User: A tryptophan flanked by methionines lies on a helix of a bacterial YCII-related domain-containing protein, beside a loop carrying an aspartate. What does this site want from a nanobody?

Target: MPDFMFVYHGGKPPESQEAIDKAMAAWGKWMQDHGPALTDAGNPVGMSKTVTSSGTTDNGGANPVSGYSIVSAADIAEACRIASSNPMVAGGGSVEVAEIVPISM

Starting nanobody: QVQLQESGGGLVQAGGSLRLSCAASGRTFFILLVGWFRQAPGKEREFVAAINKYPDKTYDADSVKGRFAISRDNAKNTVYLQMNSLKPEDTAVYYCAASKSKRYYDREEAYDYWGQGTQVTVSS

Predicted starting complex, target first:
Amino acid sequence: MPDFMFVYHGGKPPESQEAIDKAMAAWGKWMQDHGPALTDAGNPVGMSKTVTSSGTTDNGGANPVSGYSIVSAADIAEACRIASSNPMVAGGGSVEVAEIVPISM
Amino acid sequence: QVQLQESGGGLVQAGGSLRLSCAASGRTFFILLVGWFRQAPGKEREFVAAINKYPDKTYDADSVKGRFAISRDNAKNTVYLQMNSLKPEDTAVYYCAASKSKRYYDREEAYDYWGQGTQVTVSS
């Protein structure tokens, strides 16, 4: 069964303890609802940089990464269904869903 | 943000049994794998057993296969290691560890959180 990288983008940092608790509850529910599909729950990430031949820019340019997970699904359509209920979507961010293509050696 | 507490260690005669417990507290919904490692005096820490979450799948080191059984009680956020037919060679400090990943279950480097350990001593 293929693995998919869920790359989280954007989202608004919670600014109160109440907002933090609500966000944690939503992530907890999503993890419970989709636990069998989770290969790696992932981590949030800090401030990013983008490096090109022309130099380095802060915050991944216009669409900074904010975290990741790895999800197992039969195909990308199922992976996107799992992503559609992720708290990042409701929170104004996004989930980029990409199939991990194993390289056999 | 996750705390693990081992219990159930002690002194037991060879051939006896013990059951270790690992209670997890904090933000445990991110935890997908719980494992047990052990370290005897003068030796490196080694893998003993692990259990995945969703579905519960178990892994055992060859040295304990058929003698040790790992299990989970999700209602109590607790993982158990049932140790039967204990041998003096099983004498060690036993550590509970937890990971946000299901991969590399037998590699201590893959575990994000660690307990303080509980002593198991098996007398001949």

Expert: All structures here are computed, and the effects on binding are predicted from them, not measured. Each candidate is built on and compared with the incumbent, the best design so far. Numbering is sequential along each chain, with no antibody scheme.

User: What does changing binder arginine 27 to glycine in CDR1 do?

Expert: Predicted affinity is about unchanged, so the incumbent stays. Arg27's contact with target Met24 disappears, while binder Phe30 picks up target Trp27 and Ala41, which may compensate.

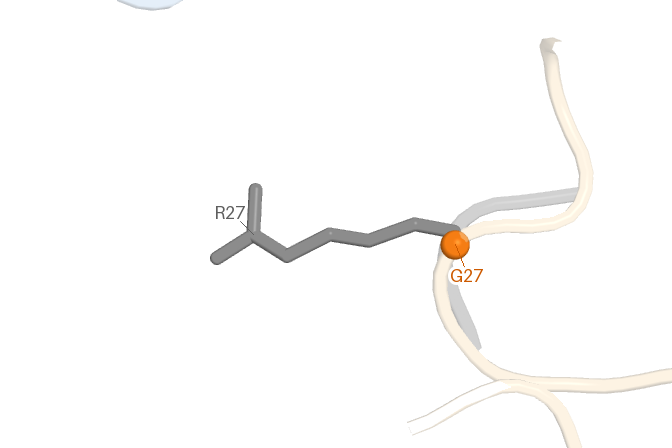
Arginine 27 to glycine, old binder overlaid on the new pose, with the old side chain gray, the new orange, and no target residue (otherwise blue) near enough to draw. Throughout, dashed lines are the polar contacts of just the one model drawn; only those that persist from model to model count as bonds in the text.

User: And leucine 32 to phenylalanine, also in CDR1?

Expert: This candidate is predicted to bind far worse. Leu32 rests against target Leu38, Asp40 and Ala41, whereas phenylalanine yields no reliable pose. The ring may be too bulky for that loop.

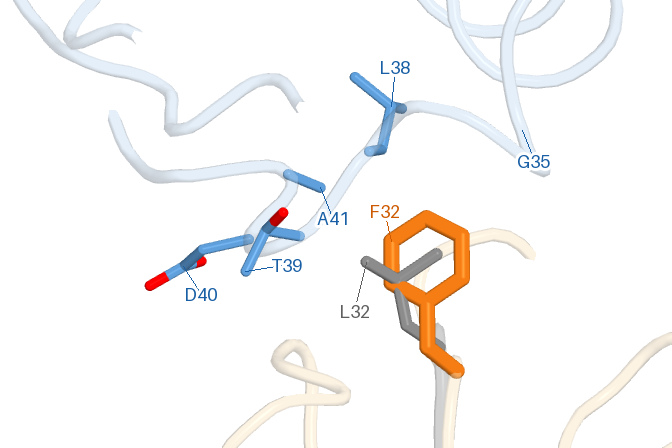
Leucine 32 to phenylalanine, with target Leu38, Asp40 and Ala41.

User: What about lysine 100 to arginine in CDR3?

Expert: Predicted binding holds roughly level, and lysine stays. Both residues hydrogen-bond to target Asn43 and pair backbones with Ala41. Arginine also bonds to the target's Gly42 backbone, without evident benefit.

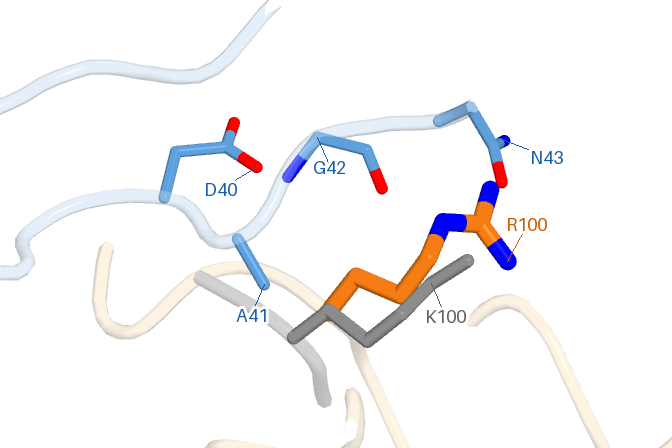
Lysine 100 to arginine, with target Ala41, Gly42 and Asn43.

User: How does its neighbor fare, serine 101 to glycine?

Expert: Predicted affinity decreases. Ser101 sits against target Asp40, and with glycine the binder's placement becomes uncertain. Losing the side chain may both remove that contact and loosen CDR3.

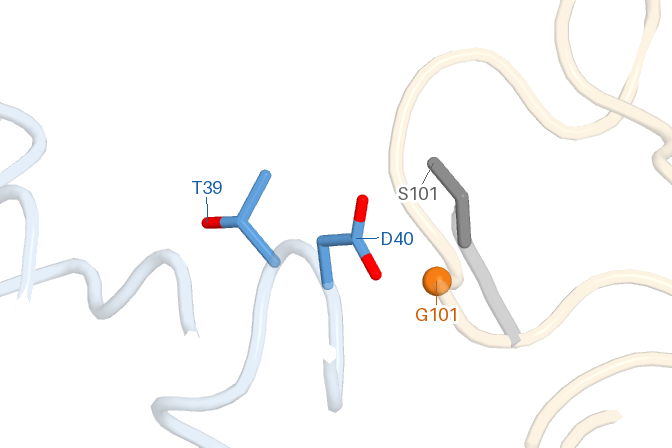
Serine 101 to glycine, with target Thr39 and Asp40.

User: Take phenylalanine 29 to isoleucine in CDR1, with aspartate 56 to proline in CDR2.

Expert: The pair is predicted to boost binding and is carried forward. Phe29 spans target Met24, Trp27, Gly28 and Met31; Ile29 keeps only Gly28, while binder Phe30 gains target Met24, Trp27 and Ala41. A smaller neighbor may let Phe30 settle in. Position 56 makes no steady contact either way, though proline could stiffen CDR2, so neither edit earns sole credit.

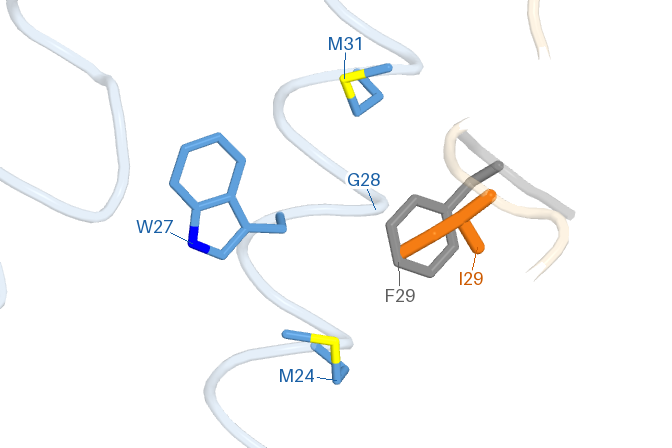
Phenylalanine 29 to isoleucine, with target Met24, Trp27, Gly28 and Met31.

User: What about isoleucine 29 to phenylalanine, plus serine 99 to arginine in CDR3?

Expert: The calculation disfavors this candidate. Position 29 still touches target Gly28, and position 99 still lacks a steady partner. Elsewhere, binder Leu32, Pro55 and Lys102 lose their respective contacts with target Ala41, Pro36 and Gly35, suggesting a shift that either edit could cause.

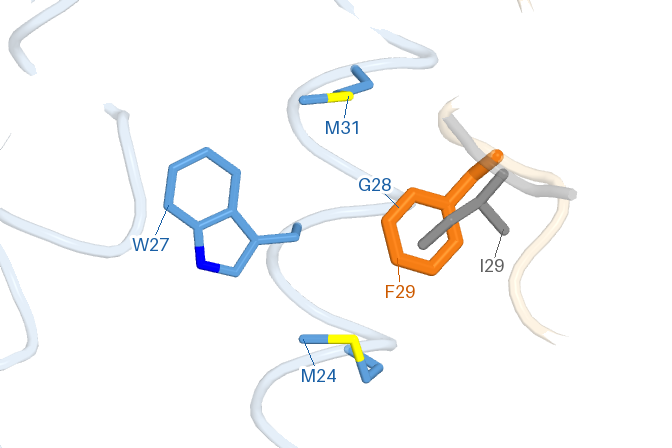
Isoleucine 29 to phenylalanine, with target Trp27 and Gly28.

User: And phenylalanine 30 to tyrosine in CDR1?

Expert: Predicted affinity decreases sharply. Phe30 nestles among target Met24, Trp27, Met31 and Ala41, but the tyrosine candidate cannot be placed reliably. This nonpolar patch probably offers the added hydroxyl neither room nor a partner.

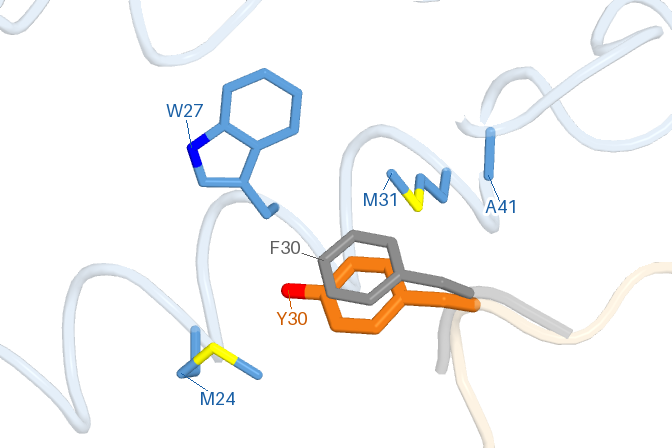
Phenylalanine 30 to tyrosine, with target Met24, Trp27, Met31 and Ala41.

User: What happens with tyrosine 104 to asparagine in CDR3?

Expert: Predicted affinity increases, making this the incumbent. Neither residue steadily touches the target, and binder Lys102 loses a hydrogen bond to the target's Pro36 backbone, so the contacts do not explain the gain.

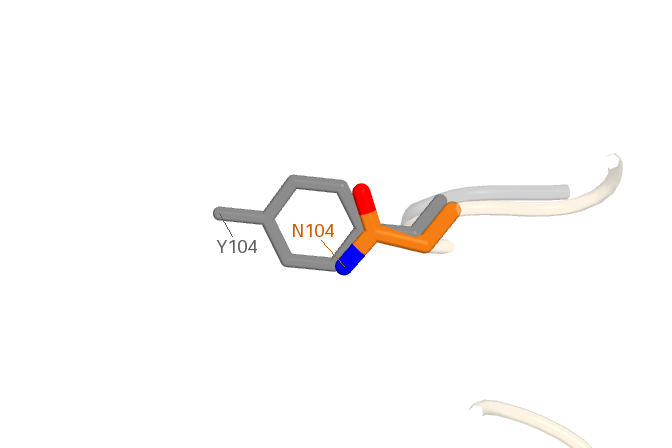
Tyrosine 104 to asparagine, with no target residue close enough to draw.

User: How about leucine 32 to lysine, with arginine 103 to serine in CDR3?

Expert: Together they are expected to reduce affinity greatly, and no dependable pose emerges. One puts a charge where leucine meets target Leu38 and Ala41; the other removes the arginine that forms a salt bridge with target Asp3. Either could be costly.

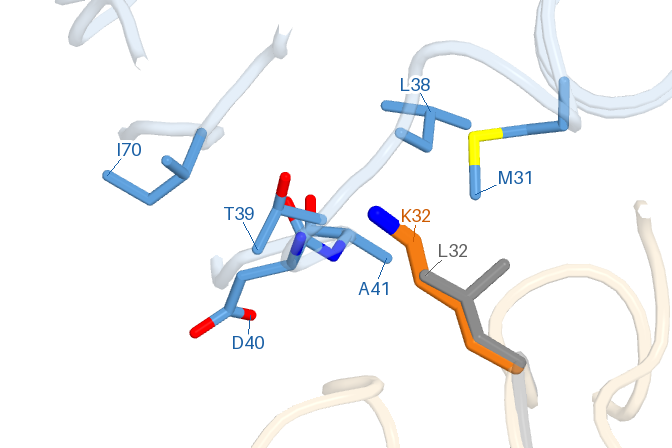
Leucine 32 to lysine, overlaid on the earlier pose, with target Leu38, Asp40 and Ala41.

User: And leucine 32 to phenylalanine with serine 101 to alanine?

Expert: The calculation strongly disfavors them. Both original residues touch target Asp40, and the new pose is uncertain. Phenylalanine alone is already damaging in the starting design, so this says little about alanine.

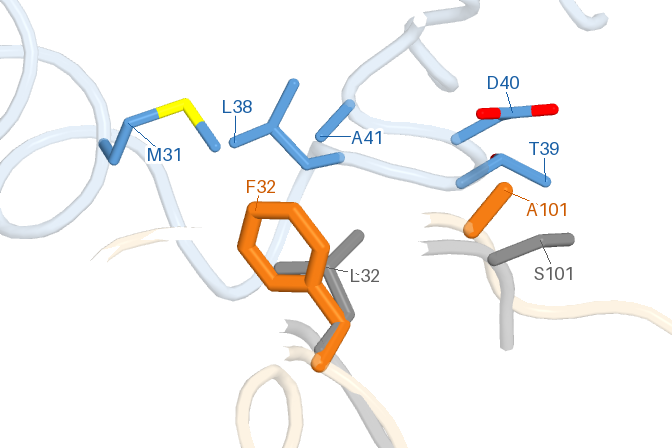
Leucine 32 to phenylalanine and serine 101 to alanine, overlaid on the earlier pose, with target Leu38 through Ala41.

User: What does serine 101 to leucine do?

Expert: It is predicted to diminish binding severely, leaving no trustworthy pose. A large, greasy side chain probably suits target Asp40 poorly. Taken with glycine's result, this suggests a need for a small side chain, perhaps a polar one.

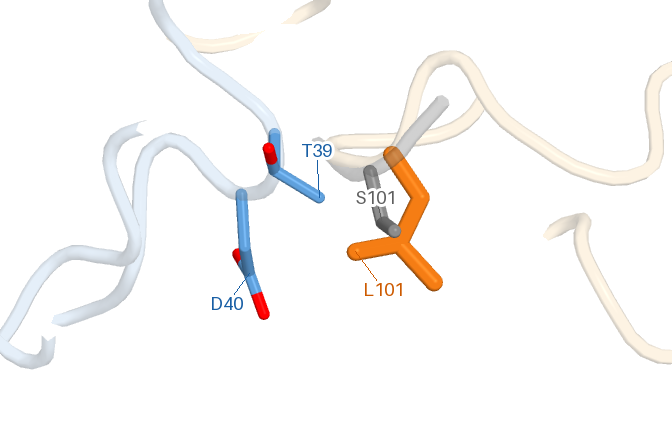
Serine 101 to leucine, with target Thr39 and Asp40.

User: Consider isoleucine 29 to tryptophan with lysine 100 to leucine.

Expert: This candidate is predicted to bind much worse. Trp29 touches target Met24 and Gly28 but misses Trp27, which the incumbent's Ile29 reaches. Leu100 keeps the backbone pairing with target Ala41 but loses the hydrogen bonds to Gly42 and Asn43, as fits a nonpolar side chain. The edits' effects cannot be separated.

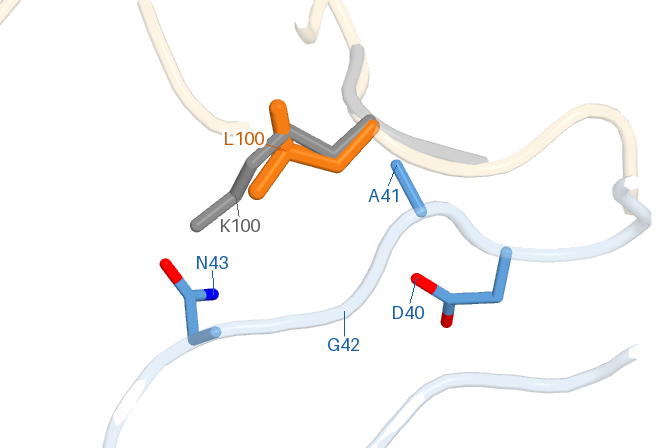
Lysine 100 to leucine, with target Ala41, Gly42 and Asn43.

User: What about arginine 103 to tyrosine?

Expert: It is expected to reduce affinity. Contact with target Thr39 persists, but the salt bridge to Asp3 becomes a hydrogen bond, suggesting that positive charge matters here. Binder Lys100 also loses its bond to target Gly42.

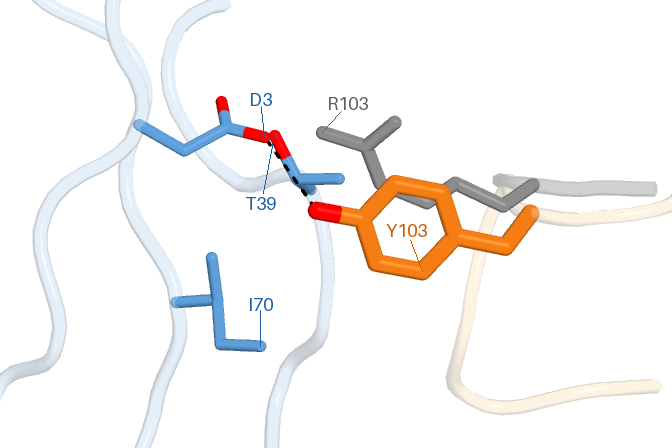
Arginine 103 to tyrosine, with target Asp3, Thr39 and Ile70.

User: And leucine 32 to isoleucine?

Expert: Predicted affinity decreases steeply. Leucine's fit against target Leu38, Asp40 and Ala41 gives way to an unresolved pose. Isoleucine is the same size but branches nearer the backbone, so shape appears to matter.

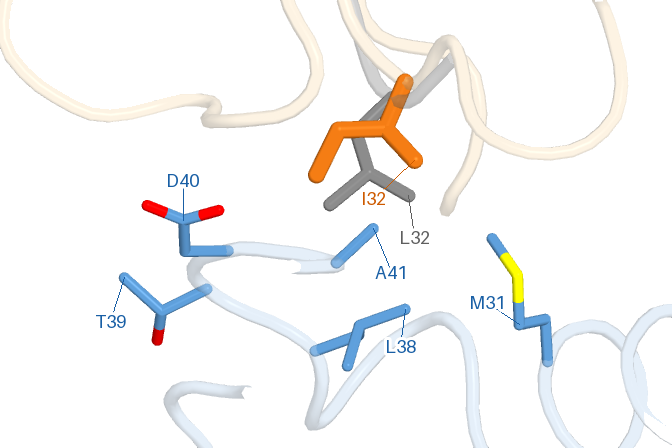
Leucine 32 to isoleucine, with target Leu38, Asp40 and Ala41.

User: How does proline 55 to glutamate in CDR2 fare?

Expert: It is expected to enhance affinity greatly and joins the incumbent. Both residues lie against target Pro36, and binder Lys102 regains its hydrogen bond to that residue's backbone. Glutamate forms no salt bridge; replacing proline may let CDR2 relax, but the contacts only partly explain so large a gain.

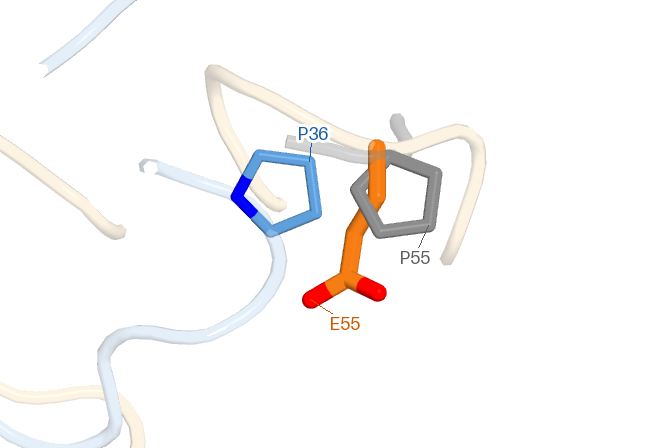
Proline 55 to glutamate, with target Pro36.

User: What about tyrosine 54 to arginine in CDR2, with lysine 100 to glutamine?

Expert: The pair is heavily disfavored by the calculation. Arg54 keeps tyrosine's contacts with target Met31 and Gly35 but loses Gln32 and Pro36. Binder Lys102 gains packing against target Thr39 but gives up its Gly35 bond and Leu38 packing. Gln100 hydrogen-bonds to target Asp40, Ala41, Asn43 and Tyr68, so new bonds do not guarantee improvement. Either edit could be responsible.

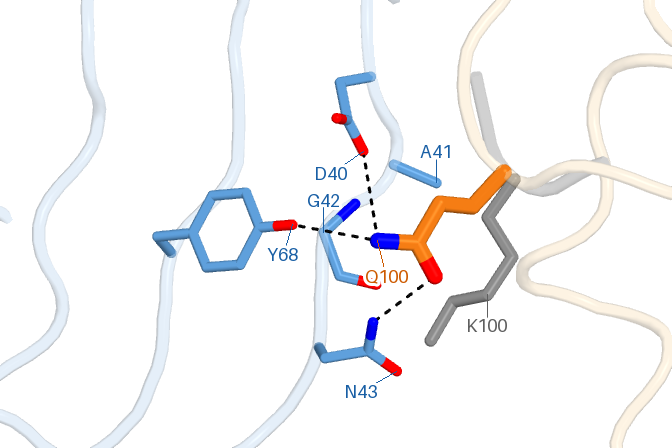
Lysine 100 to glutamine, with target Asp40, Asn43 and Tyr68.

User: And leucine 32 to valine?

Expert: It is predicted to bind far worse. Valine only grazes target Leu38 and Ala41, and binder Lys102 loses its bonds to the target's Gly35 and Leu38 backbones. Like the other replacements here, it seems to miss leucine's particular reach and shape.

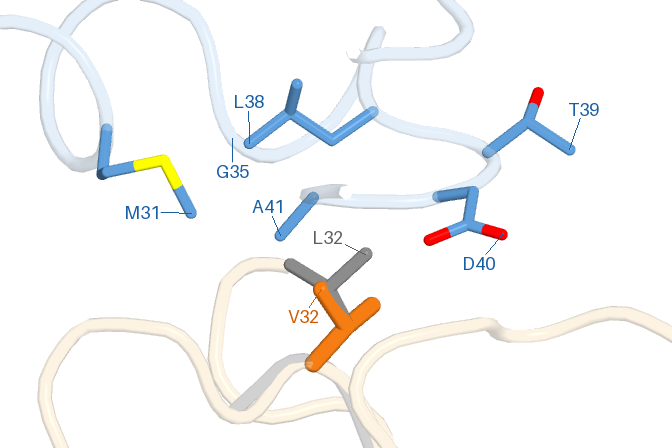
Leucine 32 to valine, with target Gly35, Leu38 and Ala41.

User: What comes of isoleucine 29 to threonine with glutamate 55 to methionine?

Expert: They are predicted to diminish binding. Position 29 trades target Trp27 and Gly28 for Met31, while Met55 still touches target Pro36. Binder Lys102 loses its bond to target Gly35 and its packing against Leu38. Neither edit's share is isolated.

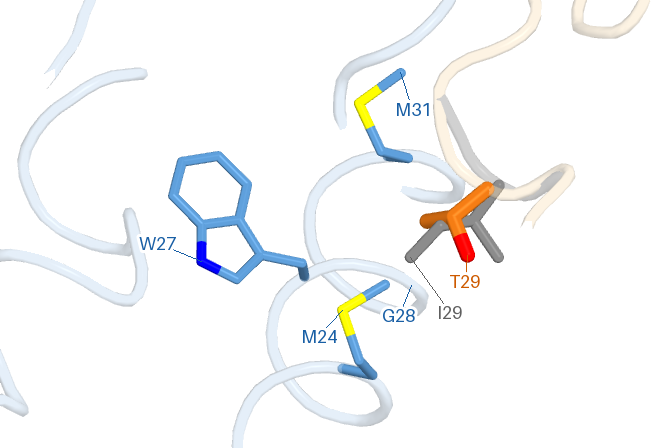
Isoleucine 29 to threonine, with target Trp27, Gly28 and Met31.

User: Which design comes out best overall?

Expert: The one carrying phenylalanine 29 to isoleucine, proline 55 to glutamate, aspartate 56 to proline and tyrosine 104 to asparagine. It is predicted to bind far better than the start, with a confidently modelled interface.

Final nanobody: QVQLQESGGGLVQAGGSLRLSCAASGRTIFILLVGWFRQAPGKEREFVAAINKYEPKTYDADSVKGRFAISRDNAKNTVYLQMNSLKPEDTAVYYCAASKSKRNYDREEAYDYWGQGTQVTVSS

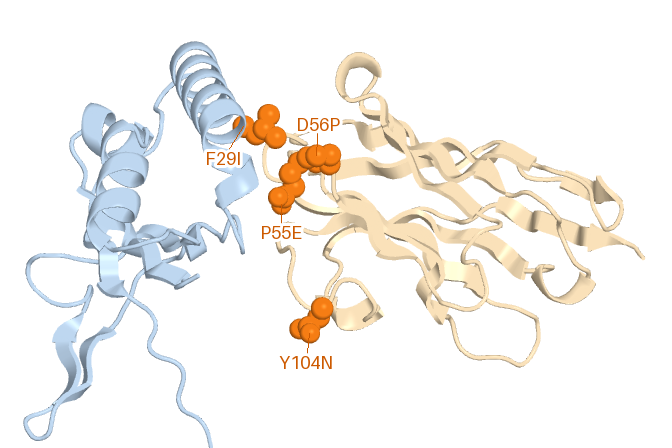
The final complex, target pale blue and binder pale orange, with side chains that differ from the start as orange spheres.

User: So what does this target want from a binder?

Expert: In CDR1, the predictions favor closely fitted nonpolar side chains: Phe30 against target Trp27, Met31 and Ala41, and Leu32 against target Leu38, Asp40 and Ala41. In CDR2, Tyr54 covers the target from Met31 to Pro36, with glutamate preferred to proline at binder position 55. Ile29 and Pro56 are favored as a pair, and Asn104 without a clear structural reason.

CDR3 supplies the polar contacts. The predictions favor lysine or arginine at position 100 for target Asn43, a small serine at 101 beside target Asp40, and arginine at 103 for target Asp3. Binder Lys102, never edited, bonds to the target backbone at Gly35, Pro36, Leu38 and Thr39.

On the binder, the predictions argue against adding a hydroxyl to Phe30, reshaping Leu32, placing glycine or leucine at 101, or removing the charge at 103.